# Recognition of an ANTAR domain by a helical minibinder

A phenylalanine ended the target's chain, placing an aromatic ring on a short loop just beyond the last helix. The target was an ANTAR domain-containing protein from Paraburkholderia, of which this sequence may represent a single domain, and the binder was a 64-residue miniprotein.

Target sequence: MTETTVTRKSKWRSRNSKASRARERYIERLEQKQAKGRVIQQATRIVMDSRGMSEEDAYQLLRTQAMLKREQIETVAGEIVKAHETLSF

Starting binder: SLSPRERRRRRVARATRRAARRAKREGDPEMISAIRLTINTVLADDPDLRAEARRIVDEVMAEQ

The binder's first helix lay against the target's Thr86, Leu87 and terminal Phe89. Its second helix crossed a broader surface, where nonpolar residues such as Leu61, Val76 and Ile80 sat among charged ones. Each mutant was made from, and compared with, the incumbent, the best design up to that point. All structures and binding effects described here were inferred by computation, and none was measured.

## Isoleucine in place of Thr41

Thr41, on the binder's second helix, rested against the target's Leu61, Gln65 and Ile80 and made a backbone hydrogen bond to its Arg51. With isoleucine there, the binder was predicted to bind more strongly, and this mutant became the incumbent.

Ile41 kept those partners and also reached the target's Val47, although a few contacts shifted elsewhere. Exchanging a hydroxyl for a larger hydrocarbon group probably suited this mostly nonpolar pocket, while the backbone bond needed no particular side chain.

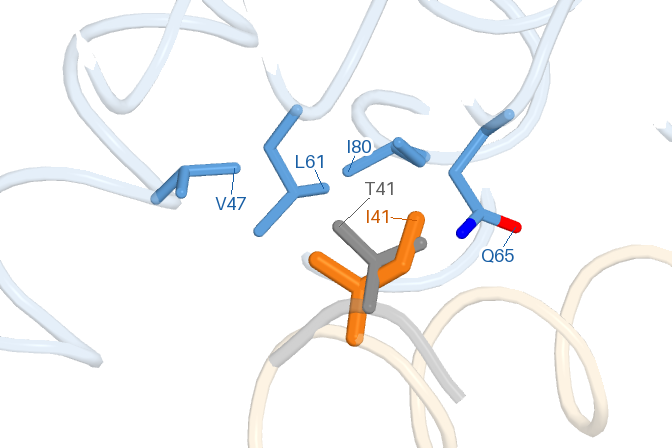
Isoleucine (orange) in place of Thr41 (gray), with the target's Val47, Leu61, Gln65 and Ile80 in blue. Here and below, any dashes link polar atoms that lie close in one sampled model; only those that persist from model to model count as bonds in the text.

## Leucine in place of Met31

Met31, early in the second helix, touched the target's Lys82 and Ala83. With leucine, the modelled hold on the target was essentially unchanged, and the incumbent stayed.

Leu31 touched only Lys82, which also formed a salt bridge with the binder's Asp28. Either nonpolar side chain seemed adequate beside the lysine's hydrocarbon stem.

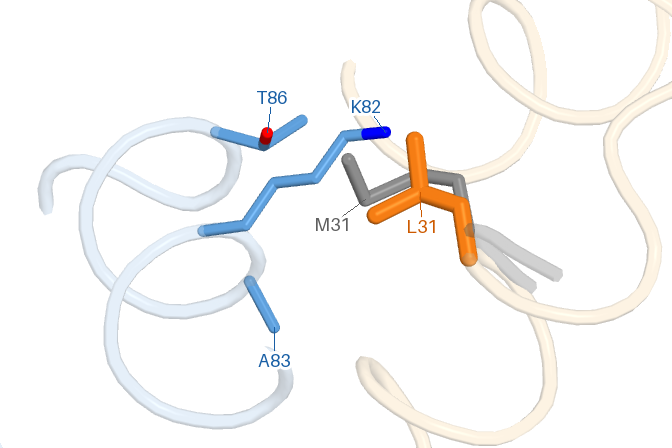
Leucine in place of Met31, near the target's Lys82, Ala83 and Thr86.

## Methionine in place of Ala34

The methyl group of Ala34, on the second helix, met the target's Glu79. Following the change to methionine, predicted binding was greatly reduced, and the mutant was set aside.

No reliable bound arrangement emerged. The helices may have approached too closely here to admit a long side chain.

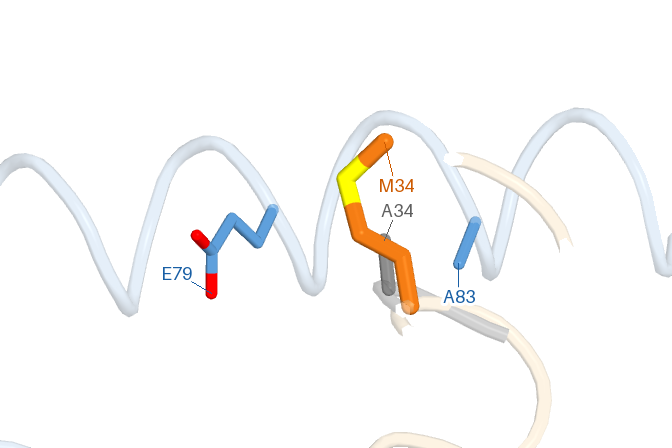
Methionine in place of Ala34, near the target's Glu79 and Ala83.

## Valine in place of Arg50

The binder's Arg50, on its third helix, had no consistent contact with the target. The valine mutant was computed to be affinity-enhancing and took over as the incumbent.

Val50 made no consistent contact either, so the interface did not explain the gain. An effect on the binder's own fold or charge was possible.

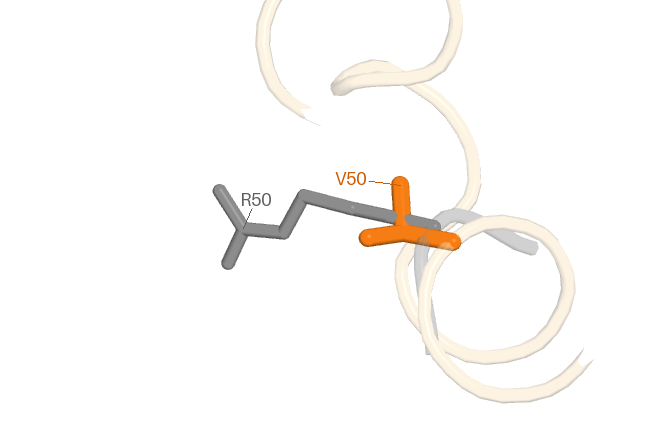
Valine in place of Arg50, with no target residue near enough to be drawn.

## Methionine in place of Ala19

Ala19, on the first helix, nestled against the target's Thr86 and Leu87. For methionine at this position, predicted binding was far lower, and alanine was retained.

The complex could not be modelled with confidence. A gap that fitted a methyl group probably had too little room for methionine, however flexible its chain.

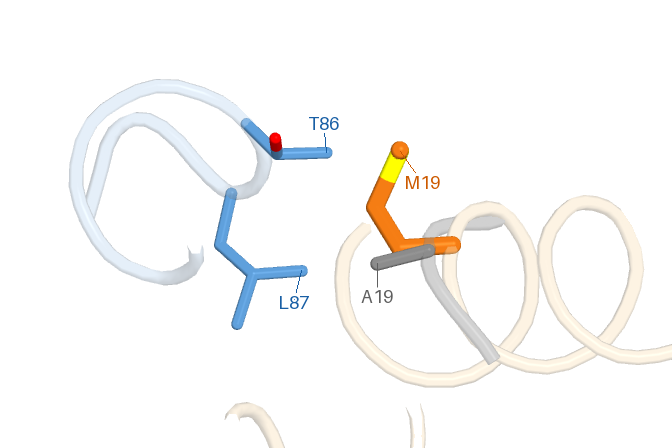
Methionine in place of Ala19, beside the target's Thr86 and Leu87.

## Threonine in place of Ala19

Threonine was next tried at the same contact with the target's Thr86 and Leu87. By prediction, it left the binder binding less tightly, and it was not kept.

Thr19 preserved both contacts, and the binder's Met31 now touched Thr86 too. The milder penalty was consistent with crowding by a smaller side chain, though threonine's weak preference for helices may have contributed.

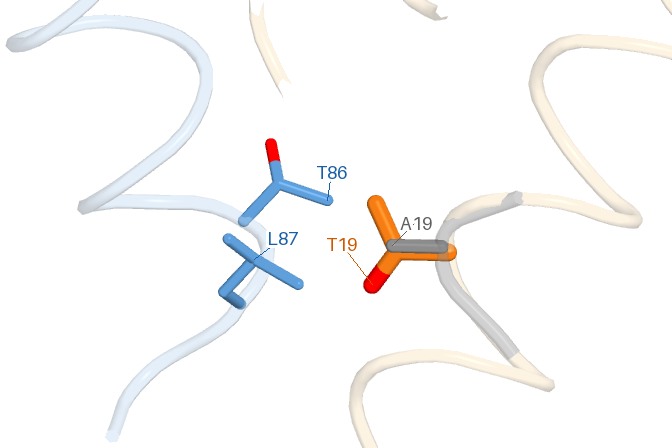
Threonine in place of Ala19, beside the target's Thr86 and Leu87.

## Leucine in place of Ala15 and methionine in place of Leu37

In the incumbent, Ala15 on the first helix touched the target's Phe89, and Leu37 on the second lay against its Gln65, Lys69 and Ile80. Following both changes, the binder was expected to bind more strongly, and the double mutant became the incumbent.

Leu15 stayed on Phe89, while Met37 kept Lys69 and Ile80 and traded Gln65 for Val76. The binder's Arg11 gained a hydrogen bond to the backbone of the target's Ser88, and its Ile35 touched Leu87. Leucine offered the ring more surface, and unbranched methionine may have settled better between nonpolar neighbors, but this mutant alone could not apportion the credit.

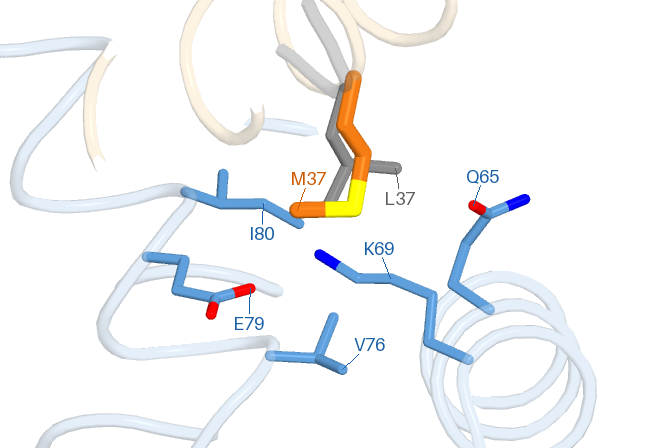
Methionine in place of Leu37, among the target's Gln65, Lys69, Val76, Glu79 and Ile80.

## Glutamine in place of Ser33 and phenylalanine in place of Leu43

On the second helix, Ser33 grazed the target's Lys69 and Leu43 leaned on its Phe89. With the two changes, the computed hold on the target loosened sharply, and neither was adopted.

Gln33 only brushed Lys69 and the target's Glu71, and Phe43 found no lasting partner. The binder's Ala19 and Ile35 lost Leu87, and Arg11 lost its bond to Ser88. Packing around the target's tail seemed disturbed, although either change could have been responsible.

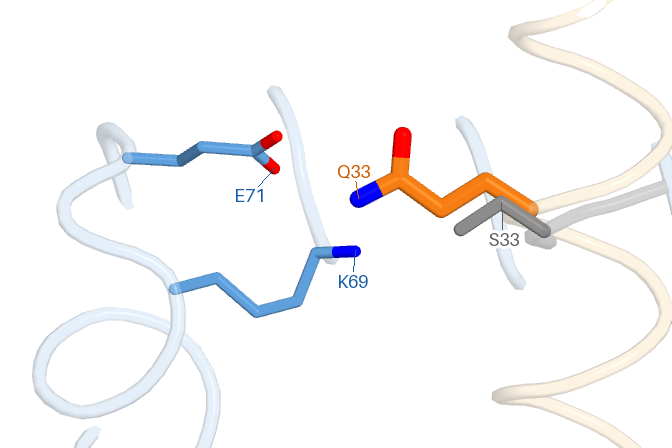
Glutamine in place of Ser33, near the target's Lys69 and Glu71.

## Phenylalanine in place of Ile35

Ile35, on the second helix, touched the target's Leu87. Following the change to phenylalanine, modelled binding was severely reduced, so isoleucine stayed.

The mutant had no dependable placement on the target. Both side chains were hydrophobic, which suggested that the broad, rigid ring was a poor fit in shape.

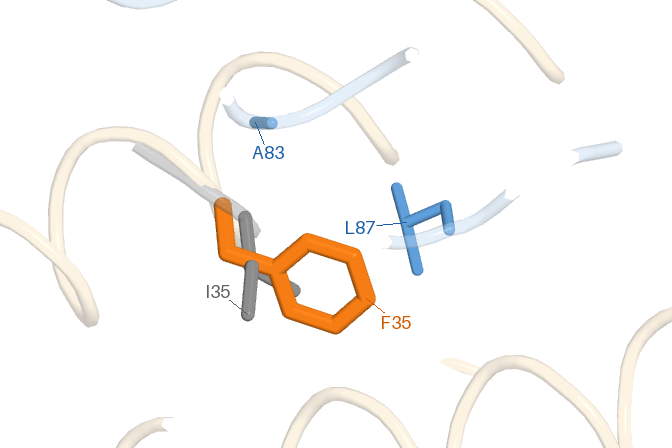
Phenylalanine in place of Ile35, laid onto the incumbent's pose near the target's Ala83 and Leu87.

## Glutamine in place of Ser33

This time Ser33, with its glancing contact to the target's Lys69, was changed alone. The glutamine mutant was predicted to be affinity-preserving, and the incumbent remained.

Gln33 had no persistent target contact, as might be expected at the rim of an interface. Its neutrality pointed to Phe43 as the likely cause of the double mutant's loss.

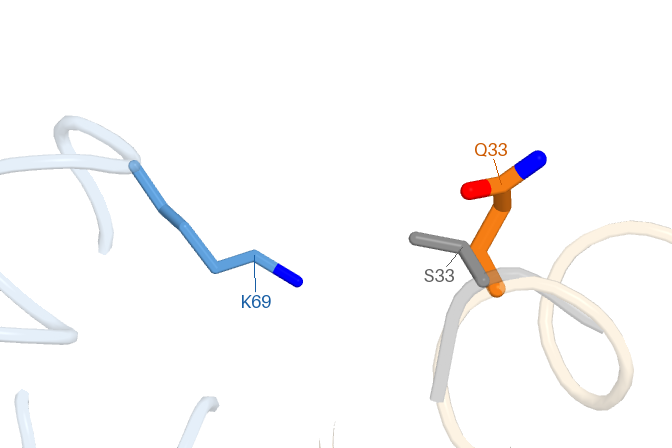
Glutamine in place of Ser33, near the target's Lys69.

## Glycine in place of Ile41

Ile41 occupied the pocket lined by the target's Val47, Leu61, Gln65 and Ile80, with its backbone bonded to Arg51. For glycine, computed binding was much lower, and the change was rejected.

No convincing complex was obtained. Removing the side chain presumably emptied the pocket, and glycine's flexibility may also have weakened the helix.

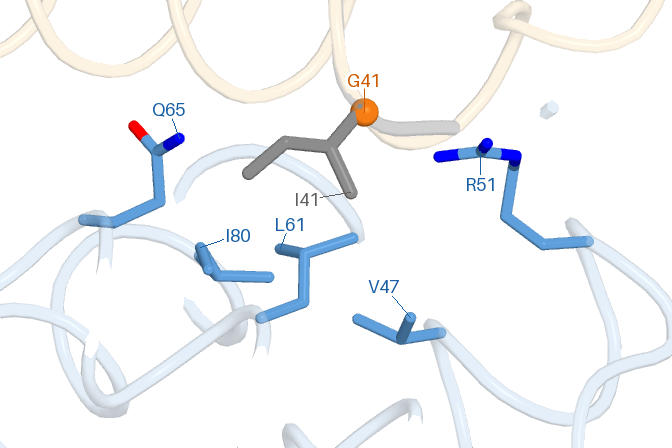
Glycine in place of Ile41, laid onto the incumbent's pose among the target's Val47, Arg51, Leu61, Gln65 and Ile80.

## Valine in place of Ile41

Valine, one carbon shorter than isoleucine, was then tried in that pocket. It probably left the binder binding less tightly, according to the prediction, and Ile41 was retained.

Val41 kept the Arg51 bond and still touched Val47, Leu61 and Gln65, but fell short of Ile80. Together with threonine and glycine, it suggested that the pocket rewarded both nonpolar character and sufficient reach.

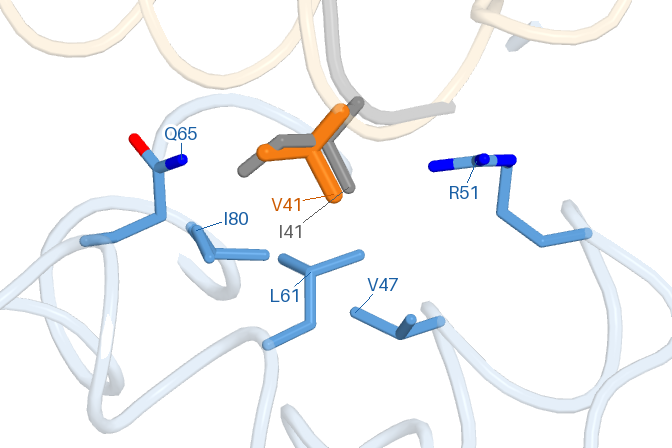
Valine in place of Ile41, among the target's Val47, Arg51, Leu61, Gln65 and Ile80.

## Methionine in place of Leu15 and phenylalanine in place of Thr38

Leu15 touched the target's Phe89, while Thr38, midway along the second helix, met its Ala83, His84 and Leu87. Following these changes, the binder was predicted to bind far more weakly, and the incumbent stood.

Met15 added a contact with Leu87, and Phe38 extended to Ile80 and Phe89. However, the binder's Met31 lost Ala83, Ile35 lost Leu87 and Ala44 lost Arg51. The ring may have wedged the helices apart, gaining contacts at its neighbors' expense, but neither change was tested alone.

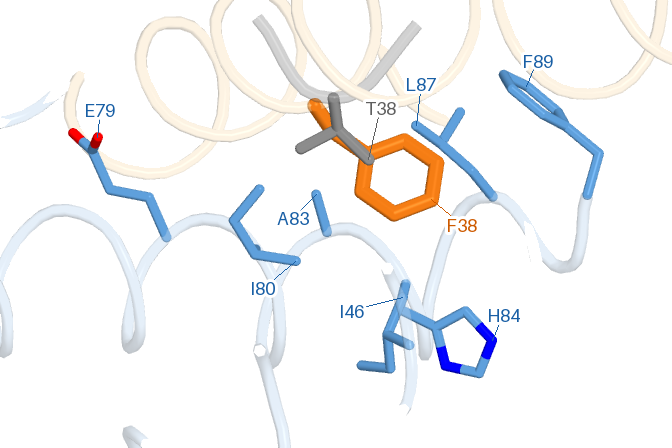
Phenylalanine in place of Thr38, with target residues including Ile80, Ala83, His84, Leu87 and Phe89.

## Alanine in place of Leu15

Leu15, resting on the target's Phe89, was returned to alanine. The predicted hold on the target was about the same, and the incumbent kept its leucine.

Ala15 still touched Phe89. The Arg11 bond and the Ile35 contact disappeared, but the binder's Arg18 bonded to the backbone of Leu87 and its Val42 reached Phe89. Since leucine appeared dispensable, Met37 was the likelier source of the gain the two had brought together.

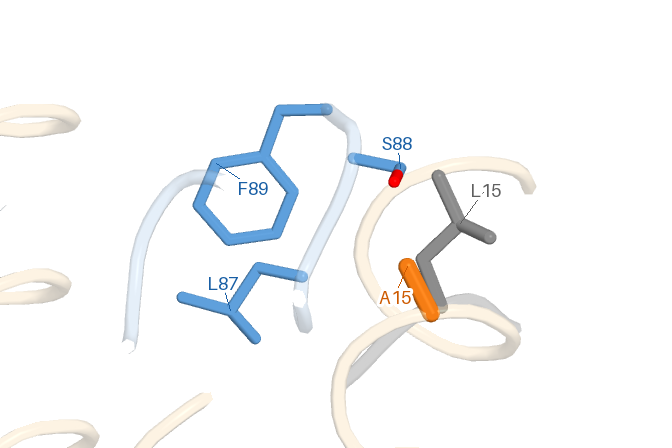
Alanine in place of Leu15, beside the target's Leu87, Ser88 and Phe89.

## Leucine in place of Ala19

Ala19 still sat against the target's Thr86 and Leu87. Following the change to leucine, expected binding was drastically reduced, and the mutant was dropped.

Its position on the target was uncertain. Leucine, like methionine, is nonpolar and favors helices, so bulk was the most plausible problem.

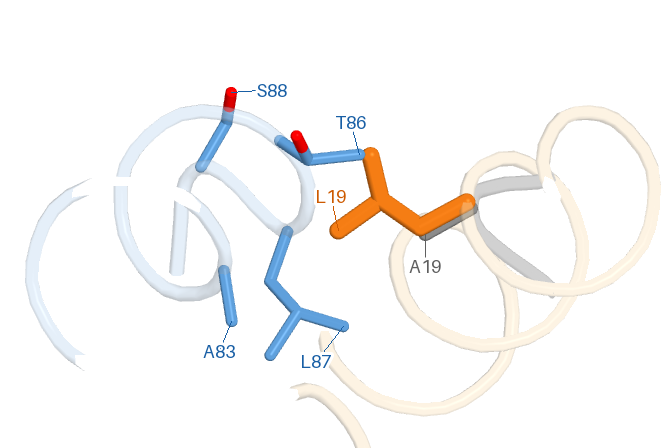
Leucine in place of Ala19, laid onto the incumbent's pose near the target's Ala83, Thr86, Leu87 and Ser88.

## Leucine in place of Met31, with Met37 present

Met31, still touching the target's Lys82 and Ala83, was changed in the current incumbent. The leucine mutant was computed to be affinity-preserving and did not displace it.

Leu31 held both contacts this time, and the salt bridge from the binder's Asp28 to Lys82 reappeared. That it again brought no net benefit suggested a solvent-exposed ion pair of little value.

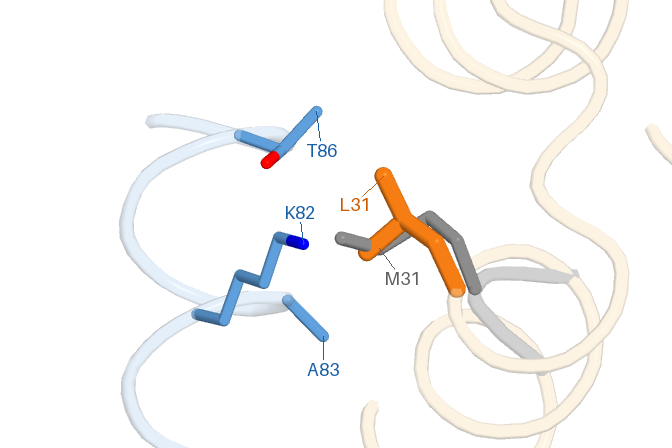
Leucine in place of Met31, near the target's Lys82, Ala83 and Thr86.

## Histidine in place of Ala19 and valine in place of Ala34

Ala19 faced the target's Thr86 and Leu87, and Ala34 faced its Glu79. For the double mutant, predicted binding was far lower, and both alanines were kept.

No trustworthy complex resulted. Both changes added bulk where larger residues had already fared badly, so crowding was likely, though their separate shares were unknown.

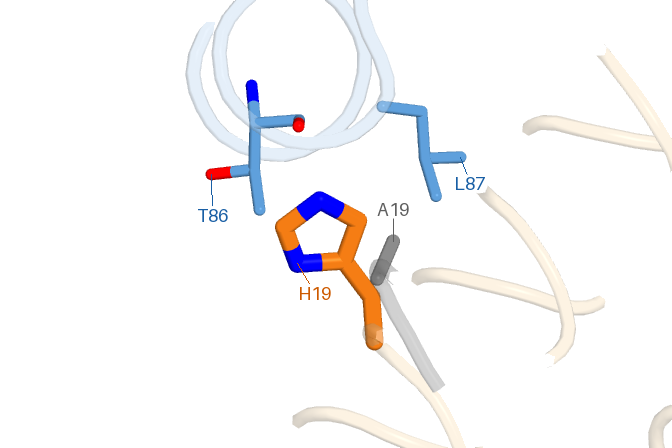
Histidine in place of Ala19, beside the target's Thr86 and Leu87.

## What the target favored

The best design carried leucine in place of Ala15, methionine in place of Leu37, isoleucine in place of Thr41 and valine in place of Arg50. It had a confidently modelled interface and was predicted to bind far better than the starting binder.

Final binder: SLSPRERRRRRVARLTRRAARRAKREGDPEMISAIRMTINIVLADDPDLVAEARRIVDEVMAEQ

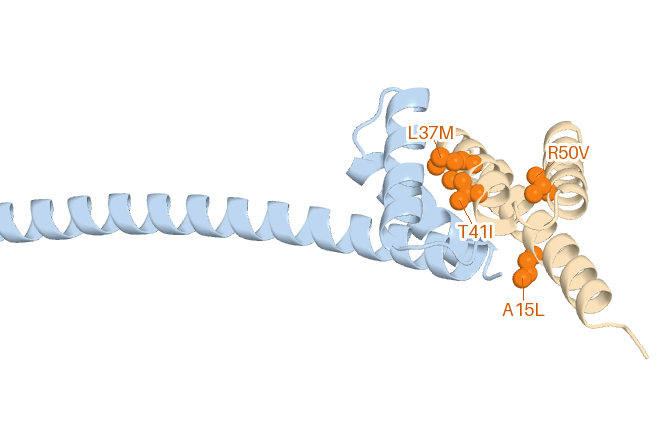
The final complex, with the target pale blue, the binder pale orange and the side chains that differ from the start as orange spheres.

The predictions favored aliphatic side chains of closely matched size. Binder position 41 did best with isoleucine, filling the pocket of the target's Val47, Leu61, Gln65 and Ile80, and position 37 apparently preferred methionine against Lys69, Val76 and Ile80. The binder's Ala19, Ile35 and Thr38 enclosed the target's Leu87, while its Val12, Leu15, Ile39 and Leu43 surrounded Phe89. Valine was favored over arginine at binder position 50, for reasons the contacts did not reveal.

There was latitude for alanine or leucine at binder position 15, methionine or leucine at 31, and serine or glutamine at 33. The predictions argued against enlarging Ala19 or Ala34, shrinking Ile41, or placing phenylalanine at 35, probably at 43 and possibly at 38. Additional contacts alone were no assurance of stronger predicted binding.